Mutations in a minibinder designed against a Sulfurimonas DsrE family protein

The target was a DsrE family protein from Sulfurimonas.

Target sequence: MNNISKLIGAMFITMLLAFNLQADESKRLLISLSSGNFKASGSGVAIANAMQDAGVKTVVFINSNSVKYALKNGNQEKFGPTNTSIKDMLSSLVKKGGAVVVCGMNAKFQEVKAKDVVKGVKIIGGEQAYGALFAPNTQTLSF

Starting binder sequence: MDMEEFLKLIAEALVKSGFLSPEDLEGVDEAAKKLADKVKDENRNFITGEEFEEFLEDLKKKKQ

Here is the predicted structure of the unmutated complex.
Amino acid sequence: MNNISKLIGAMFITMLLAFNLQADESKRLLISLSSGNFKASGSGVAIANAMQDAGVKTVVFINSNSVKYALKNGNQEKFGPTNTSIKDMLSSLVKKGGAVVVCGMNAKFQEVKAKDVVKGVKIIGGEQAYGALFAPNTQTLSF
Amino acid sequence: MDMEEFLKLIAEALVKSGFLSPEDLEGVDEAAKKLADKVKDENRNFITGEEFEEFLEDLKKKKQ
Repeated sequence: MNNISKLIGAMFITMLLAFNLQADESKRLLISLSSGNFKASGSGVAIANAMQDAGVKTVVFINSNSVKYALKNGNQEKFGPTNTSIKDMLSSLVKKGGAVVVCGMNAKFQEVKAKDVVKGVKIIGGEQAYGALFAPNTQTLSF
Repeated sequence: MDMEEFLKLIAEALVKSGFLSPEDLEGVDEAAKKLADKVKDENRNFITGEEFEEFLEDLKKKKQ
């Protein structure tokens, strides 16, 4: 029995199944960052990067106490598991086609403007934000 | 994709990124089912960060 041929076949079948598994849209991951905790926020963004690399449409929604991690002149401490900063991981996610968005209400309360956030991060307002974030087939992790 | 399949996919992606070792996947089926069943039994469609960290700890320690 040729295990290499079976592995290659399984990989194609898995890819085809992923393409056709959903009765609705593609698989989506929403990662909500709200705690302000460095370890939790770093873990959330690291997971987002890994899942974007695996082909899952990923959105990082930054709100509440975590808005500070979206600042381009903000926290630069390296997150141990990835040896990179949270803001650098956010930048990498955007470059790979993931979405990073900041709650507009929290940004307004905290006096955060578009010029203050990592390049490619968007500050989004209420009604359109909820429409974009509540897509079907979305799994949510909160940090 | 259901929650159990999603947790397995995340664990596999974390192995590829180097956050987990390939050995950590040996318990992934059981750990993913445990968490997915808990979330389903509680009639939820999301996982908290604390629950996810517990899931990862379960994988790393390979609880017997």

All structures and binding outcomes described here were computed, and none was measured experimentally.

Step 1 introduced A13N in the binder's first helix, and predicted binding was essentially unchanged. Neither the starting design nor the mutant could be placed reliably on the target, so the exchange of a methyl group for a polar amide could not be read in terms of contacts. The starting design remained the baseline.

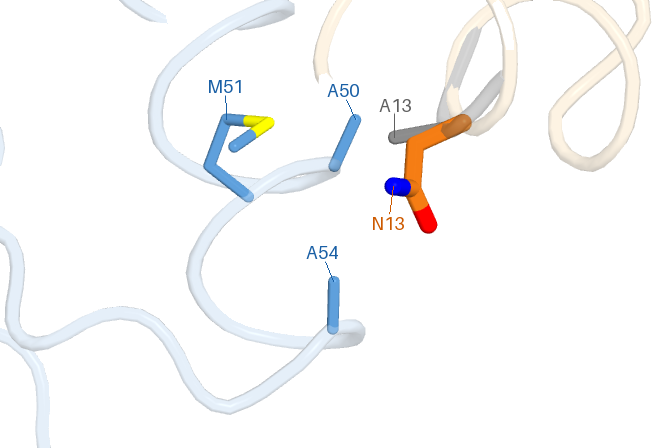
A13N beside target Ala50, Met51 and Ala54, with the old side chain in gray, the new one in orange and target residues in blue. Dashes in these pictures mark polar contacts in a single prediction; the text goes by what most predictions agree on, which may be fewer bonds.

In step 2, the binder loop mutation I47F lowered predicted affinity. The binding mode was uncertain with either the branched or the aromatic side chain, leaving no contacts to explain the loss. Ile47 was retained.

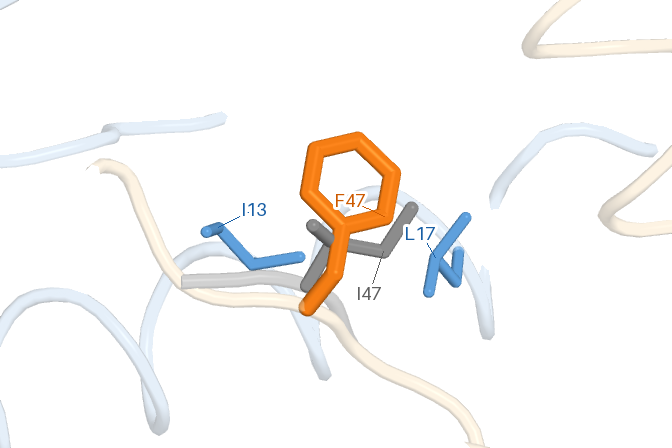
I47F with target Ile13 and Leu17, the old binder overlaid on the new pose.

Step 3 combined M3L and A13W in the first helix, and the pair was computed to be unfavorable. Tryptophan added considerable bulk, but with no dependable pose and both positions changed at once, the cause was unresolved. Neither mutation was kept.

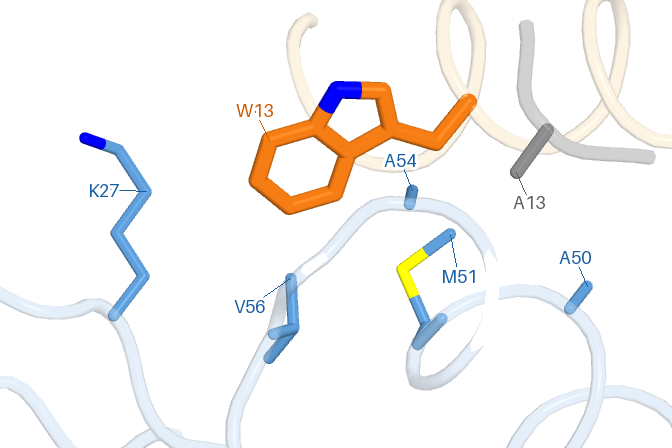
A13W with target Lys27, Ala50, Met51, Ala54 and Val56.

F6L, also in the first helix, left predicted binding about the same in step 4. The smaller hydrophobic side chain did not settle the binder into a defined position, and Phe6 stayed.

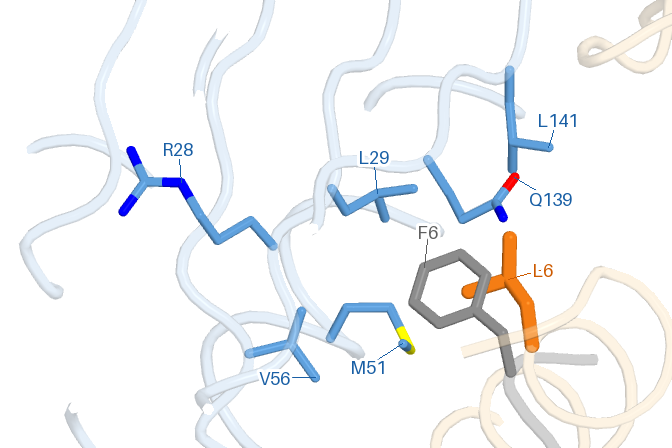
F6L with target Arg28, Leu29, Met51, Val56, Gln139 and Leu141.

Step 5 made F52I in the third helix, and predicted affinity was much higher. The previously ill-defined complex now had a credible pose, in which binder Ile52 packed against Leu141 on a target strand. A compact, branched side chain may have fitted against this leucine more easily than a phenyl ring, letting the neighboring binder backbone approach the strand. This design became the baseline.

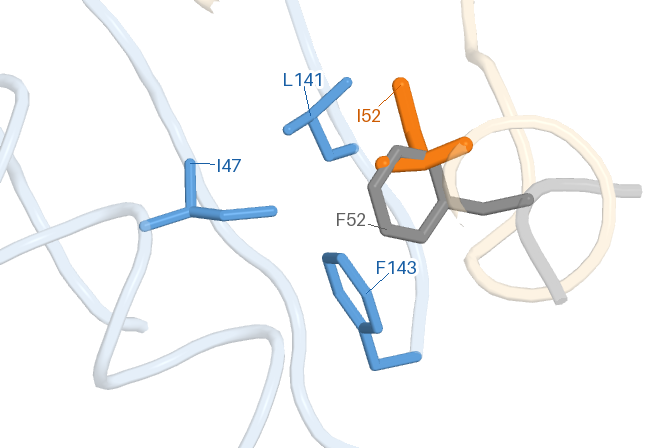
F52I with target Ile47, Leu141 and Phe143.

With I47Y in step 6, the binder was expected to be far weaker. In the baseline, binder Ile47 formed backbone-to-backbone hydrogen bonds with target Thr140 and Ser142 and packed against Leu141. Tyrosine kept all of these, so the contacts did not account for the loss. Since phenylalanine had also been unfavorable, the position may suit a branched aliphatic residue better than an aromatic ring. The mutation was discarded.

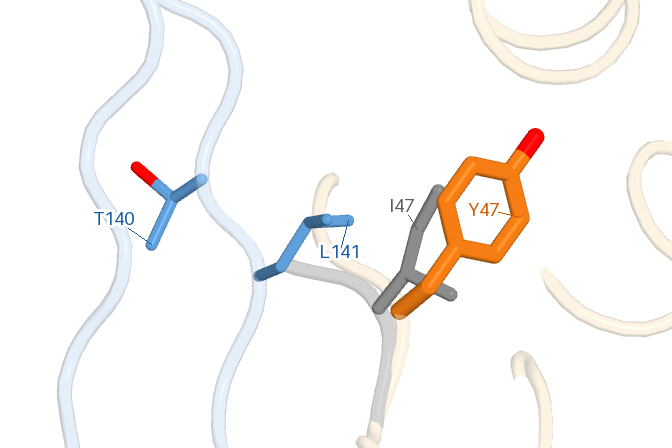
I47Y with target Thr140 and Leu141.

Step 7 paired the loop mutations F19L and F46Y, and predicted binding improved. Binder Leu19 lay against target Pro81 and Thr82, as Phe19 had, while Tyr46 preserved the packing of Phe46 on Thr140 and Ser142. Leucine may have fitted its small patch more neatly, or the tyrosine hydroxyl may have suited the polar strand surface. The contact partners were the same, however, and neither mutation was tested alone. Both were carried forward.

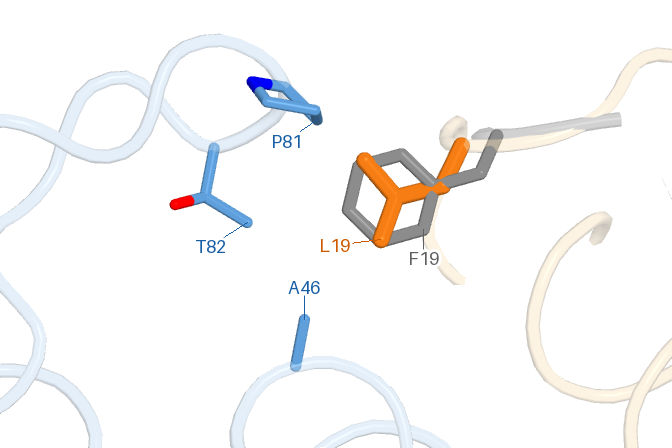
F19L with target Ala46, Pro81 and Thr82.

In step 8, L9P in the first helix sharply reduced predicted binding. Binder Leu9 had packed against target Met51, whereas the proline variant had no reliable pose. Proline lacks the amide hydrogen needed for helical hydrogen bonding and probably distorted this part of the binder. The baseline was retained.

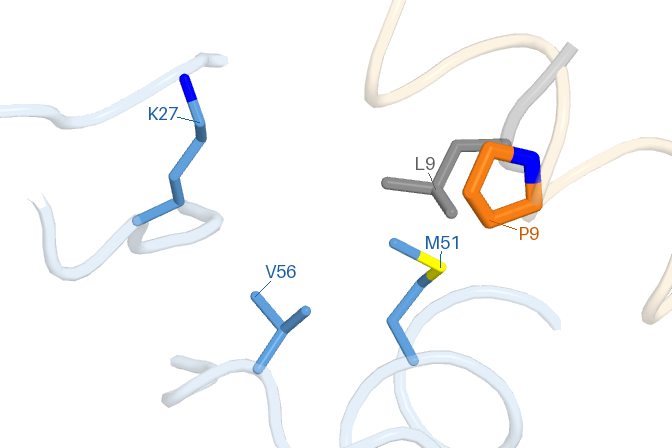
L9P with target Lys27, Met51 and Val56.

Step 9 placed L9I at the same position, with no appreciable change in predicted affinity. Isoleucine maintained the contact with target Met51. Together with the proline result, this suggested that either aliphatic isomer could serve as long as the helix stayed intact. Leu9 was kept.

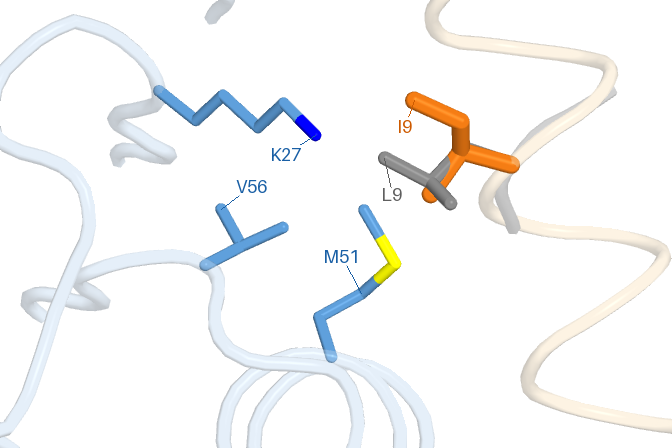
L9I with target Lys27, Met51 and Val56.

Step 10 combined L20Y in a loop with G49E in the third helix, and the result was computed to be strongly unfavorable. Binder Leu20 had made no consistent contact with the target, but the backbone of Gly49 had hydrogen-bonded to that of target Ser142. The double mutant could no longer be positioned with confidence. A charged side chain may have crowded the close backbone approach that glycine allowed, although tyrosine could also have disturbed the binder's fold. Both mutations were dropped.

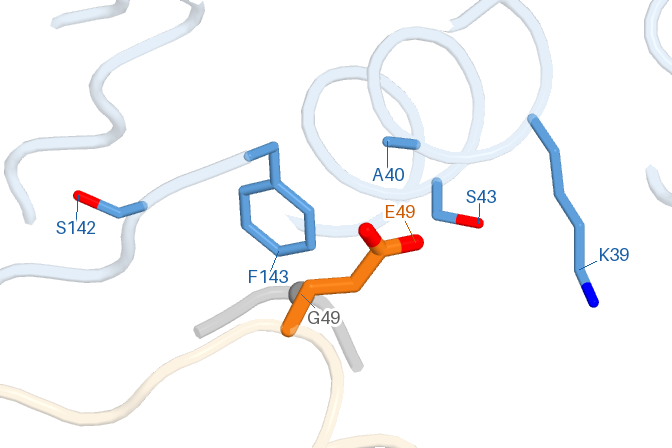
G49E with target Lys39, Ala40, Ser43, Ser142 and Phe143.

K61E, near the end of the third helix, left predicted binding unchanged in step 11. Neither lysine nor glutamate engaged the target consistently, which probably explained why reversing the charge mattered so little. It was not adopted.

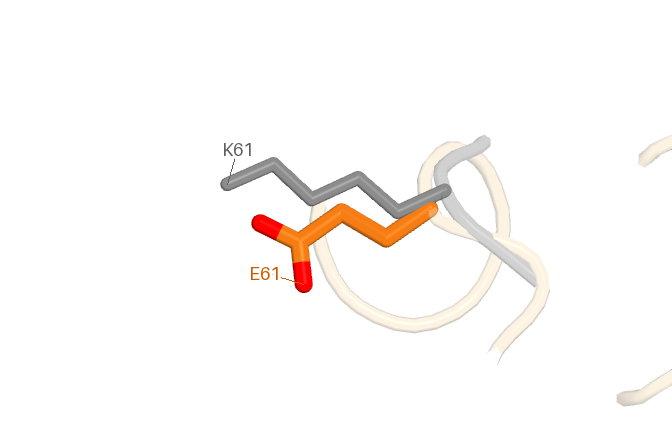
K61E, with no target residue near enough to be drawn.

Step 12 introduced F6M in the first helix and gave a higher predicted affinity. Binder Phe6 had packed against target Leu29, Met51 and Gln139. Methionine kept Leu29 and Gln139 but exchanged Met51 for Leu141, and a salt bridge appeared between binder Glu5 and target Lys27. The flexible, unbranched side chain may have reached along the strands more readily than the rigid ring. Leucine had made no difference here, but it was tested before the binder had a defined pose. Met6 entered the baseline.

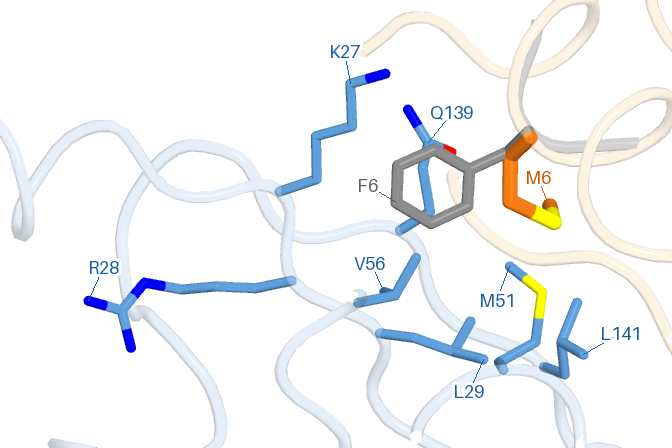
F6M with target Lys27, Arg28, Leu29, Met51, Val56, Gln139 and Leu141.

In step 13, K63R near the binder's C terminus was computed to be neutral. The mutation preserved the positive charge, and neither side chain had a steady partner on the target. The baseline stood.

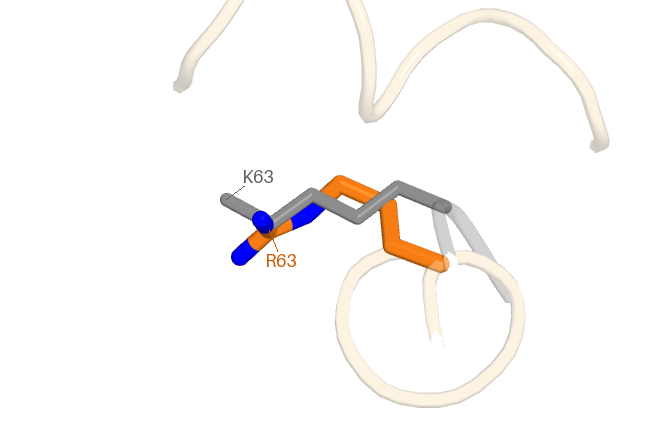
K63R, with no target residue near enough to be drawn.

Predicted affinity stayed about level with D2T, made in the N-terminal loop in step 14. Aspartate and threonine both only grazed target Gln139. The salt bridge from binder Glu5 to target Lys27 disappeared without evident cost, suggesting that it had not been the main source of the gain from F6M. Asp2 was retained.

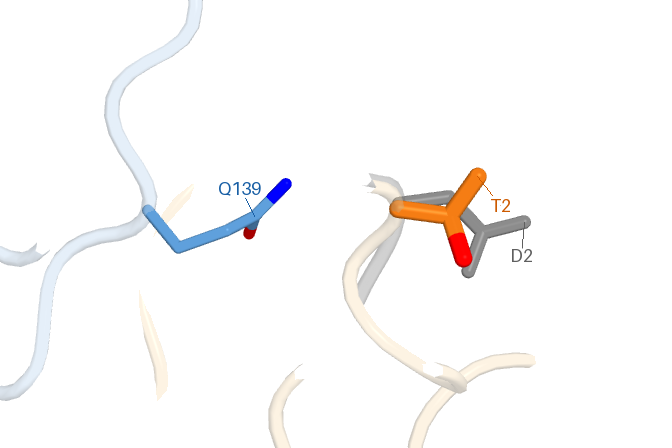
D2T with target Gln139.

Step 15 made M3N at the start of the first helix, and predicted binding was unchanged. The hydrophobic and polar residues alike had only marginal contact with target Gln139. Elsewhere, binder Ile47 lost its packing against target Leu141, so that contact alone did not appear decisive. The mutation was not carried forward.

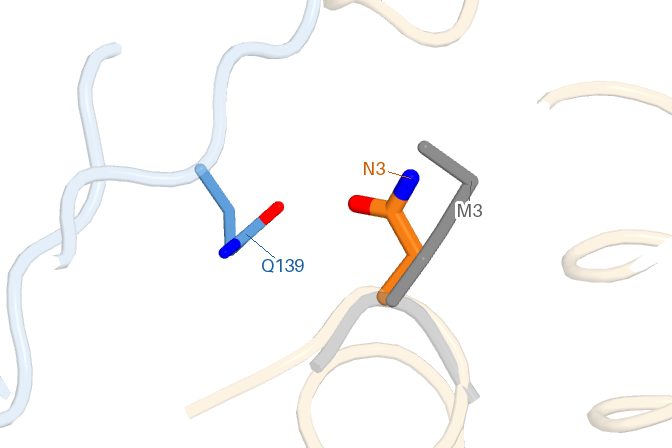
M3N with target Gln139.

Step 16 combined D2S in the N-terminal loop with S17W in the first helix, and the design was expected to bind about as well as the baseline. Binder Ser2, like Asp2, scarcely reached target Gln139. Whereas Ser17 had only brushed target Ala50, Trp17 packed against Asn49, Ala50 and Thr82 and formed a hydrogen bond to Asp53. Binder Leu9 also gained contact with target Lys27, while Leu19 lost contact with Thr82. The gains may have been offset by a poorer fit of the neighboring loop, and neither mutation was kept.

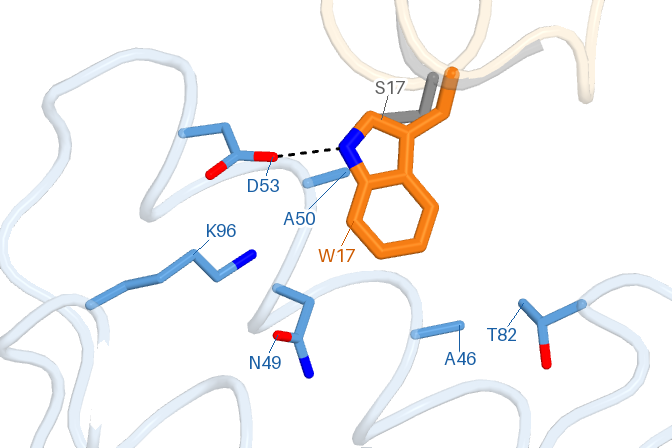
S17W with target Ala46, Asn49, Ala50, Asp53, Thr82 and Lys96.

In step 17, I10M in the first helix improved predicted binding. Both side chains packed against Ile47 and Met51 on the target helix, so no new partner explained the gain. Methionine is longer, more flexible and more favorable to helix formation than isoleucine, and it may have conformed better to this hydrophobic surface. The mutation was retained.

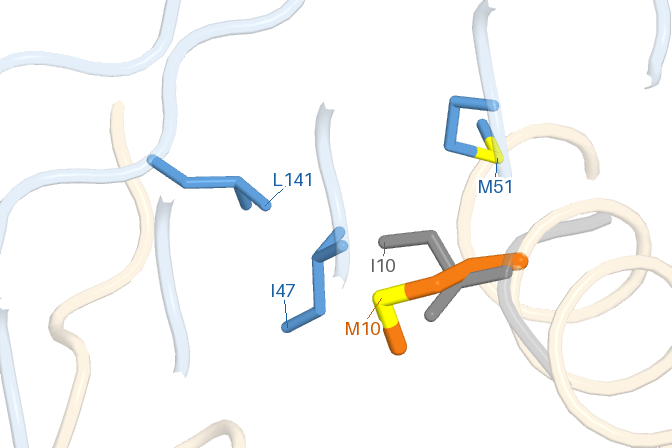
I10M with target Ile47, Met51 and Leu141.

The best design overall carried F6M, I10M, F19L, F46Y and F52I. It had a confidently modelled interface and was expected to be a far stronger binder than the starting design.

Final binder sequence: MDMEEMLKLMAEALVKSGLLSPEDLEGVDEAAKKLADKVKDENRNYITGEEIEEFLEDLKKKKQ

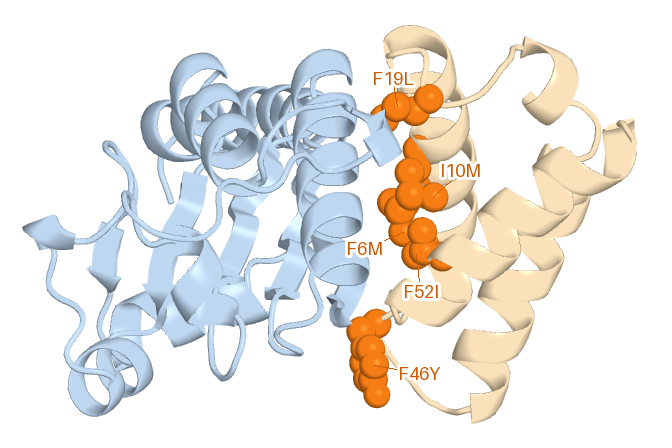
The final complex, with the target in pale blue, the binder in pale orange and side chains that differ from the start as orange spheres.

Overall, the predictions favored a binder that covered the target's hydrophobic surface with aliphatic side chains while pairing its backbone with the strand from Thr140 to Ser142. Along that strand, binder Ile47 and Gly49 supplied backbone hydrogen bonds, Tyr46 rested on Thr140, and Ile47 and Ile52 packed against Leu141. Isoleucine in place of phenylalanine at position 52 gave the one large gain.

On the binder's first helix, the predictions favored flexible methionines at position 6, against target Leu29, Gln139 and Leu141, and at position 10, against target Ile47 and Met51. Position 9 accepted leucine or isoleucine against Met51, and the small Ala13 lay against Ala50 and Met51. At the margins, binder Leu19 covered target Pro81 and Thr82, while Met1 packed on Lys27 and made a backbone hydrogen bond to Gln139.

The predictions disfavored aromatic residues at binder positions 47 and 52 and proline at position 9. They also argued for keeping Gly49, Leu20 and Ala13, though less firmly, because the unfavorable changes there came in pairs. The mutations tried singly at positions 2, 3, 61 and 63 offered no predicted benefit, and neither did the variant with a larger contact surface at position 17.